The starting design is an 88-residue minibinder with three helices, all touching its target, an AAA-ATPase-like domain-containing protein from Bacteroidales.

Target sequence: MEEGFIRFLLPYYANVDKVESPFEIQKFVREVRAGDYESFFRRLQSFFSDIPYELARELELHYQNVLYIVCKLVGFYVKAEYHTSEGRVDMVLQTDKFIYIMEFKLNGTAEEALQQINDKHYSRPFETDSRKLFKIGVNFSAETRNIEKWLVEN

Starting binder sequence: SKELEKEFFKNLKIFEKYLDRLKEVLEKYGNEKDWDEFAKIIDKELSKLFKGLKNPKPGESFWEIEIKFLKNMIPEMKKLIKKVLSRQ

The binder's first helix lies along target Asn65, Tyr68, Ile69, Lys72 and Leu73. Its second reaches from the target's N-terminal residues to Ile25 and Phe47, and its third meets target Leu61, His62 and Asn65. Every structure and binding effect described here is computed, and none has been measured. Each trial is compared with the working design, the best so far, which is initially the starting design.

## Trial 1

What happens when binder Glu32 changes to Gln in helix 2, and Glu66 to Val in helix 3?

Result: Predicted affinity is lower, and the pair is dropped. Binder Glu66 hydrogen-bonds to target His62 and Asn65, whereas the nonpolar Val cannot and only grazes target Ile69. Binder Gln32 gains a hydrogen bond to the backbone of target Phe8, where Glu had no steady partner. The two mutations' effects cannot be separated.

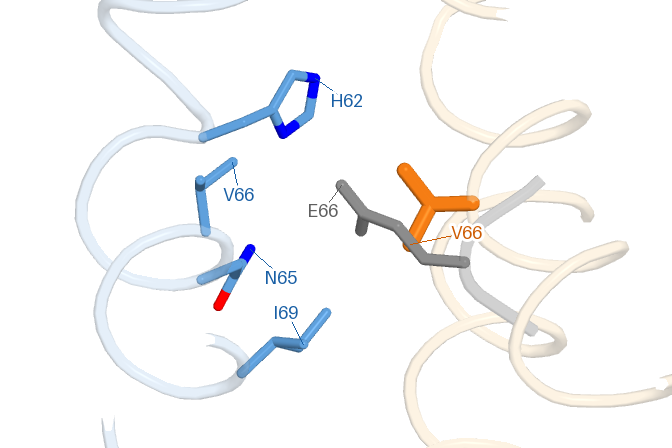
Binder Glu66 to Val near target His62, Asn65 and Ile69, with the old side chain gray, the new one orange and target residues blue. Throughout, dashed lines are the polar contacts of just the one model drawn; the text goes by what most predictions agree on, which may be fewer bonds.

## Trial 2

How does binder Phe8 to Ile, in helix 1, affect binding?

Result: It is predicted to weaken binding, so Phe8 stays. The Phe ring rests on target Asn65 and Ile69, while Ile hardly reaches Asn65. Binder Leu12 picks up the Ile69 contact, but a short, branched side chain seems a poor substitute for a broad ring here.

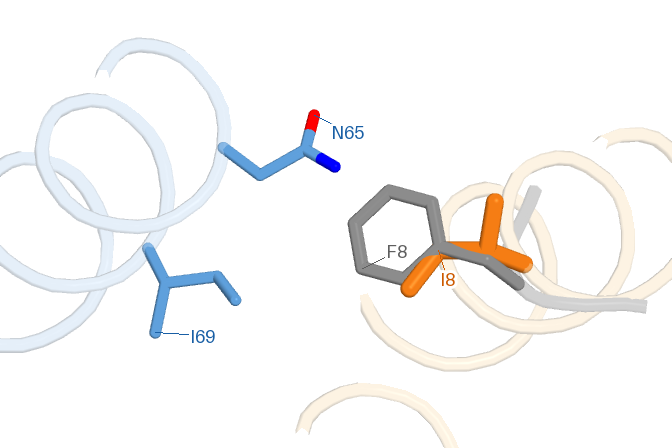
Binder Phe8 to Ile beside target Asn65 and Ile69.

## Trial 3

What if binder Phe8 to Ile is paired with Ala39 to Gly in helix 2?

Result: The modelled interaction gets weaker, and neither mutation is kept. Binder Ile8 again just brushes target Asn65. Binder Gly39 gives up Ala's packing on target Tyr13 for faint contact with Leu9 and Tyr12. Glycine tends to destabilize helices, but Ile8 alone already lowers predicted affinity, so its share is unclear.

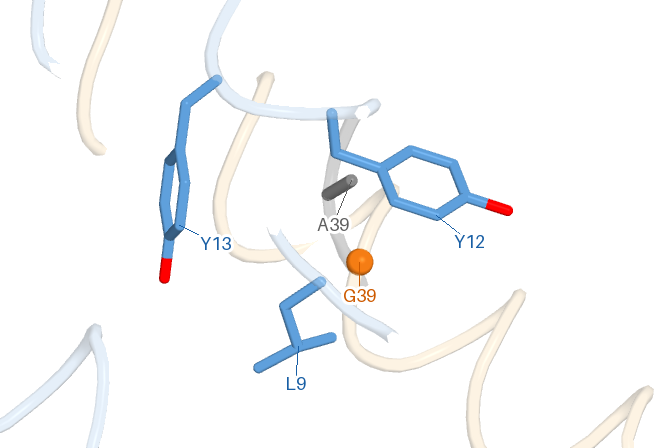
Binder Ala39 to Gly near target Leu9, Tyr12 and Tyr13.

## Trial 4

What follows from binder Glu16 to Asp in helix 1, with Met73 to Gln in helix 3?

Result: Predicted affinity is about the same, and the working design stands. The shorter binder Asp16 retains Glu's hydrogen bond and packing with target Tyr68 but no longer lies against Lys72. Binder residue 73 only skims target Leu73 as either Met or Gln. Keeping the Tyr68 bond may explain the tolerance.

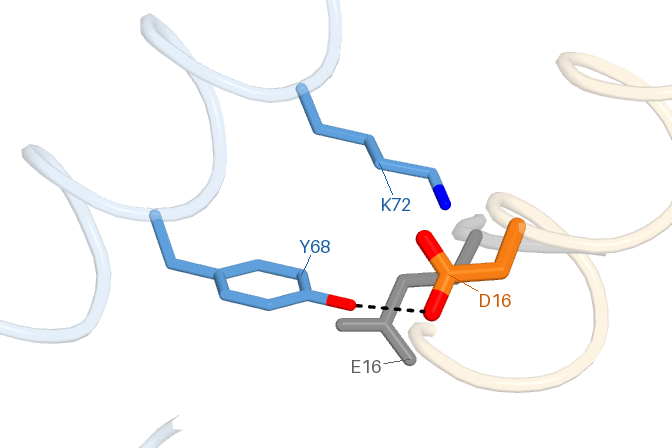
Binder Glu16 to Asp beside target Tyr68 and Lys72.

## Trial 5

How does the binder fare with Glu66 to Arg in helix 3?

Result: Predicted affinity is much lower, and Arg is discarded. It keeps Glu's hydrogen bond and packing with target His62 but loses both with Asn65. Binder Lys51 also loses its salt bridge to target Glu20. A long, positive side chain may be hard to accommodate against this target helix.

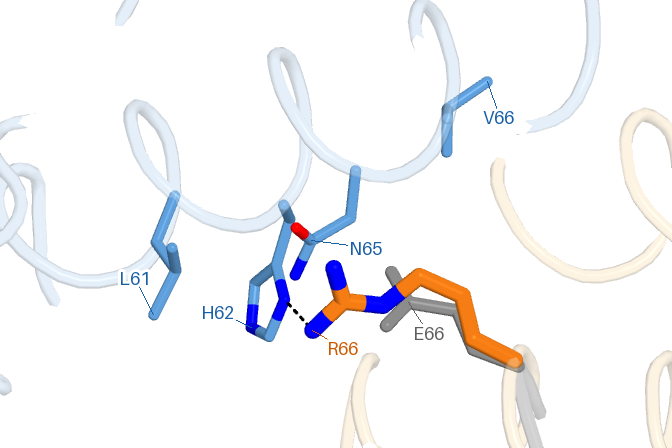
Binder Glu66 to Arg near target His62 and Asn65.

## Trial 6

What do binder Lys51 to Ala and Lys54 to Leu, late in helix 2, do together?

Result: The modelled interaction is essentially unchanged, so both lysines remain. Binder Ala51 loses the salt bridge to target Glu20. Binder Leu54 keeps Lys's contact with target Phe47 and adds Pro22, Asp50 and Ile51. The extra packing may offset the lost charge pair, or neither may matter much.

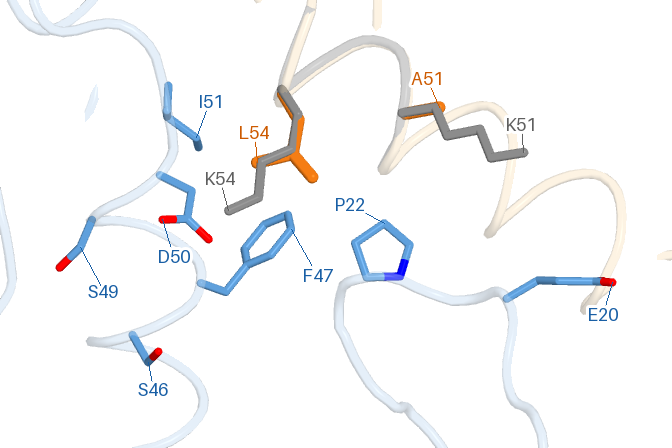
Binder Lys51 to Ala and Lys54 to Leu near target Glu20, Pro22, Phe47, Asp50 and Ile51.

## Trial 7

What is the effect of binder Glu66 to Ser in helix 3?

Result: This mutation is predicted to strengthen binding, and it enters the working design. Ser gives up Glu's hydrogen bonds to target His62 and Asn65 and has no steady target contact. The binder shifts, bringing its Leu22 onto target Phe76 and its Trp35 onto Tyr77, with a hydrogen bond from the Trp35 backbone.

A small polar residue may let the binder settle onto this aromatic patch in a way that Glu, Arg and the branched, nonpolar Val do not. Hydrogen bonds at an interface are not always worth keeping.

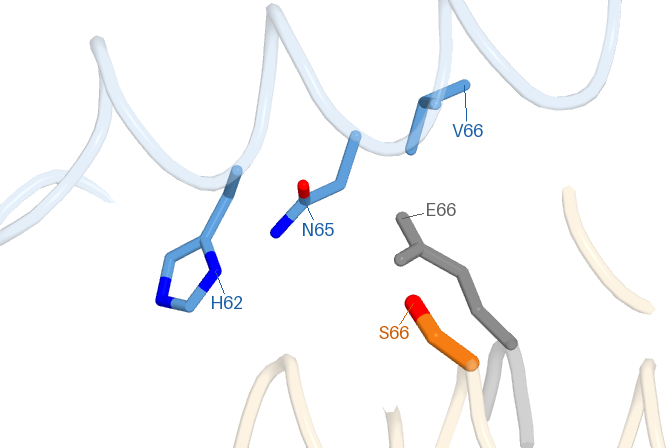
Binder Glu66 to Ser near target His62, Asn65 and Val66.

## Trial 8

What comes of binder Phe8 to Asn in helix 1, with Phe62 to Ser in helix 3?

Result: The modelled interaction gets much weaker, and both phenylalanines are retained. Binder Asn8 trades packing on target Asn65 and Ile69 for a hydrogen bond to Asn65. Binder Ser62 still touches target His62 but exchanges Val66 for Leu55. The pose moves, and binder Phe38 leaves target Tyr77. Removing two rings probably uncovers too much surface, though neither mutation is isolated.

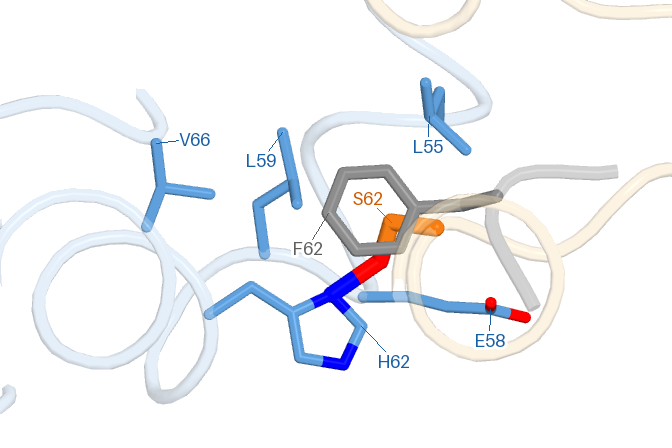
Binder Phe62 to Ser near target Leu55, His62 and Val66.

## Trial 9

How does helix 1 respond to binder Leu19 to Phe and Leu22 to Ala?

Result: Predicted affinity falls sharply, and the pair is set aside. Both binder leucines lie against target Phe76. Binder Phe19 keeps target Lys72 but meets Leu73 instead of Phe76, and Ala22 has no lasting contact. As the pose shifts, binder Trp35 and Phe38 also lose target Tyr77. The leucines appear to help seat the binder on the aromatic patch.

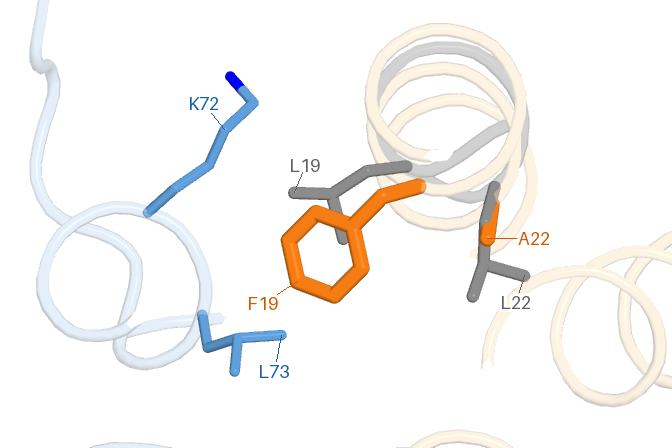
Binder Leu19 to Phe and Leu22 to Ala with target Lys72 and Leu73, the old binder overlaid on the new pose.

## Trial 10

What happens with binder Asp43 to Asn in helix 2?

Result: It is predicted to weaken binding greatly, so Asp43 stays. Asp lies against target Glu24 and hydrogen-bonds to the backbone of Ile25, whereas Asn touches target Val16 in a shifted pose. Binder Leu19 and Leu22 come off target Phe76. Ile25 begins a target helix, where exposed backbone NH groups suit a negative charge, which may be why the similarly sized but neutral Asn cannot stand in.

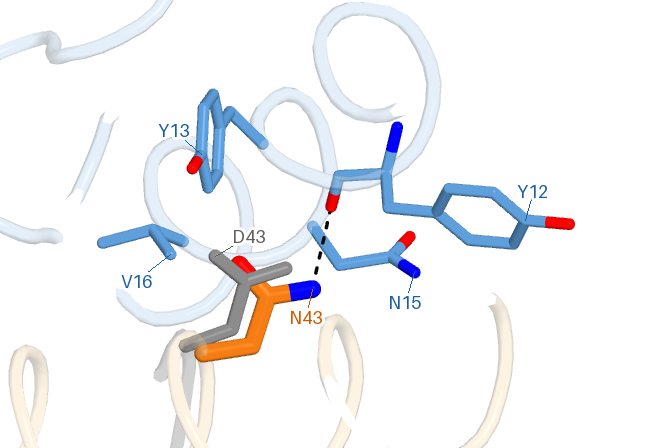
Binder Asp43 to Asn with target Tyr12, Tyr13, Asn15 and Val16, the old binder overlaid on the new pose.

## Trial 11

What do binder Phe50 to Gln in helix 2 and Phe62 to Tyr in helix 3 bring about?

Result: Predicted affinity is higher, and both join Ser66 in the working design. Binder Gln50 loses Phe's contact with target Ser21 but stays on Phe47 and hydrogen-bonds to its backbone. Binder Tyr62 keeps target His62, exchanges Val66 for Tyr53, and hydrogen-bonds to the backbone of Pro52 and Tyr53. Binder Glu16 also gains a salt bridge to target Lys72, while Lys54 loses one to target Asp50.

Both new side chains combine packing with a polar tip, which plausibly suits exposed target backbone. Neither can be credited alone.

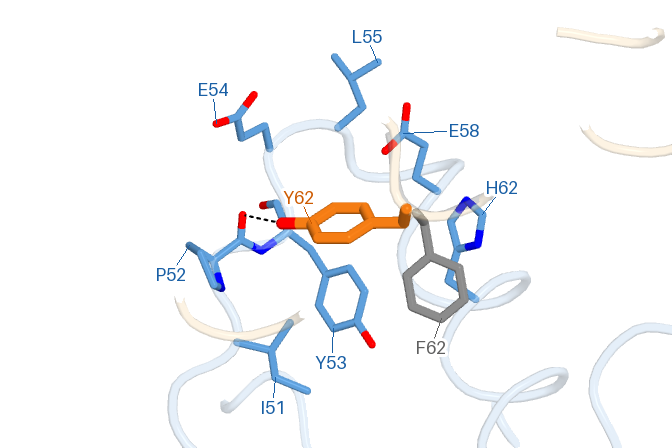
Binder Phe62 to Tyr beside target Pro52, Tyr53 and His62.

## Trial 12

How does binder Glu32 to Asp, in helix 2, affect binding?

Result: Predicted affinity holds about level, and Glu32 remains. Neither side chain touches the target steadily, so shortening it while keeping the charge probably matters little.

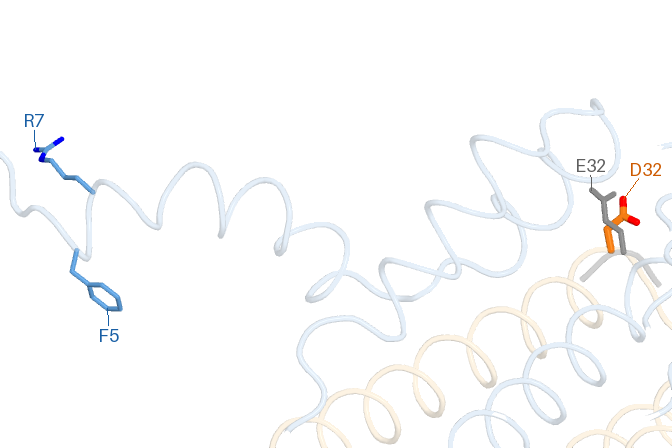
Binder Glu32 to Asp, shown with target Phe5 and Arg7.

## Trial 13

What if binder Phe8 changes to Tyr in helix 1, and Asp36 to Glu in helix 2?

Result: The modelled interaction is about as strong as before, and the pair is not adopted. Binder Tyr8 stays on target Asn65 but loses Ile69, and binder Glu36 drops Asp's hydrogen bond to target Gln26. Taken with the Ile and Asn trials, this suggests that a ring at position 8 matters more than the Ile69 contact itself.

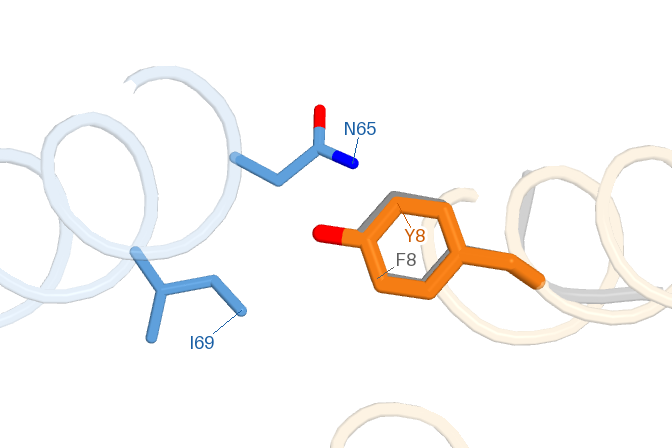
Binder Phe8 to Tyr beside target Asn65 and Ile69.

## Trial 14

What follows from binder Ile42 to Lys in helix 2, with Tyr62 to Val in helix 3?

Result: Together they are predicted to weaken binding substantially, and both are dropped. Binder Lys42 keeps target Leu73 and Tyr77, adding a hydrogen bond to the latter, but loses Ile25. Binder Val62 touches target Leu55, Glu58, Leu59 and His62, yet cannot make Tyr's bonds to the Pro52 and Tyr53 backbone. The cost could come from those lost bonds, from a charge among hydrophobic residues, or from both.

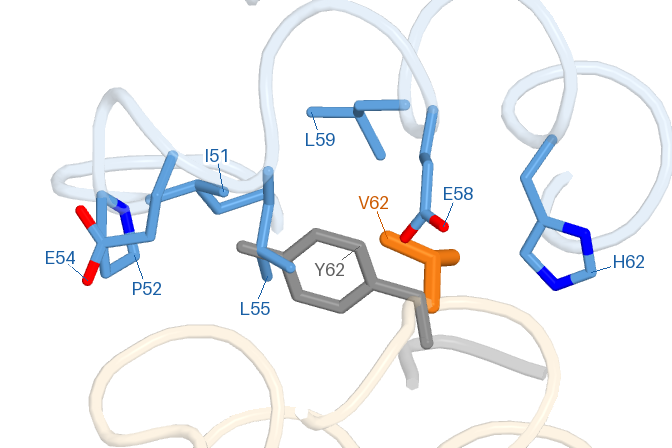
Binder Tyr62 to Val near target Pro52, Leu55, Glu58, Leu59 and His62.

## Trial 15

How does the binder fare with Asp20 to Lys in helix 1 and Ile42 to Val in helix 2?

Result: Predicted affinity hardly moves, leaving the working design as it is. Binder position 20 has no steady partner with either charge. Binder Val42 loses target Tyr77 but still rests on Ile25 and Leu73, so a slightly smaller hydrophobic residue seems sufficient.

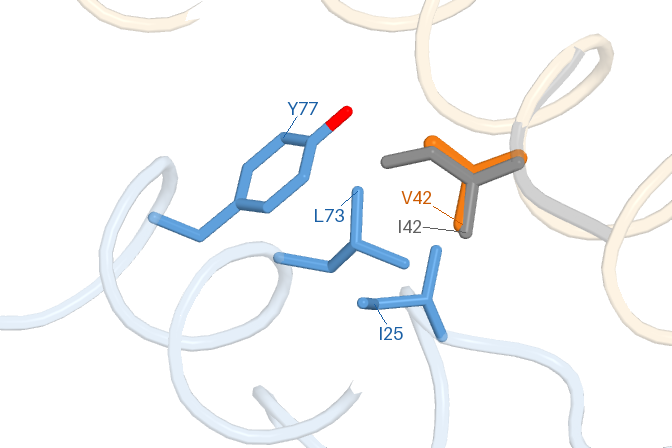
Binder Ile42 to Val among target Ile25, Leu73 and Tyr77.

## Trial 16

What is the effect of binder Glu16 to Val in helix 1, with Phe38 to Arg in helix 2?

Result: The modelled interaction gets far weaker, and neither mutation is kept. Binder Val16 still touches target Lys72 but loses the salt bridge and the hydrogen bond to Tyr68. Binder Arg38, like Phe, lies on target Phe76 and Tyr77, and it adds a hydrogen bond to Tyr77. However, the pose shifts, and the backbones of binder Trp35 and Ala39 lose their own bonds to that tyrosine. Either mutation could be responsible.

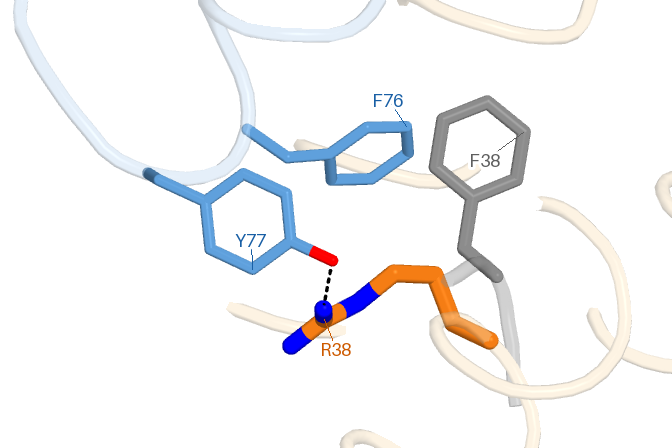
Binder Phe38 to Arg against target Phe76 and Tyr77.

## The final design

The best design overall carries Glu66 to Ser, Phe50 to Gln and Phe62 to Tyr. Its predicted affinity is much higher than the starting design's, and its interface is modelled with confidence.

Final binder sequence: SKELEKEFFKNLKIFEKYLDRLKEVLEKYGNEKDWDEFAKIIDKELSKLQKGLKNPKPGESYWEISIKFLKNMIPEMKKLIKKVLSRQ

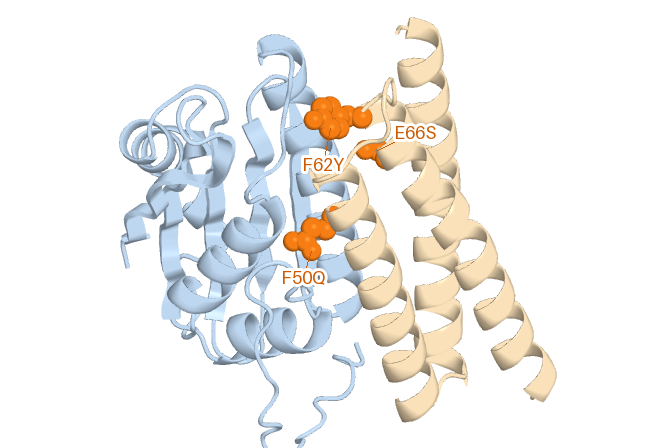
The whole final complex, with the target pale blue, the binder pale orange and the side chains that differ from the start as orange spheres.

## What this target wants

The predictions favor hydrophobic cover over target Ile25, Leu73, Phe76 and Tyr77, supplied by binder Leu19, Leu22, Trp35, Phe38 and Ile or Val at 42. They also favor an aromatic ring at binder position 8 against target Asn65, and a small polar Ser at 66.

The favored polar contacts largely involve target backbone: binder Asp43 with target Ile25, and, as a pair, binder Gln50 with target Phe47 and binder Tyr62 with target Pro52 and Tyr53. An acidic residue at binder position 16 suits target Tyr68, while binder positions 20 and 32 appear tolerant.

The clearest things to avoid, by these predictions, are Arg at binder position 66, Asn at 43 and Ile at 8. Paired mutations also argue against replacing both leucines at 19 and 22, removing the ring at 62, putting Val at 16, or placing a positive charge at 38 or 42.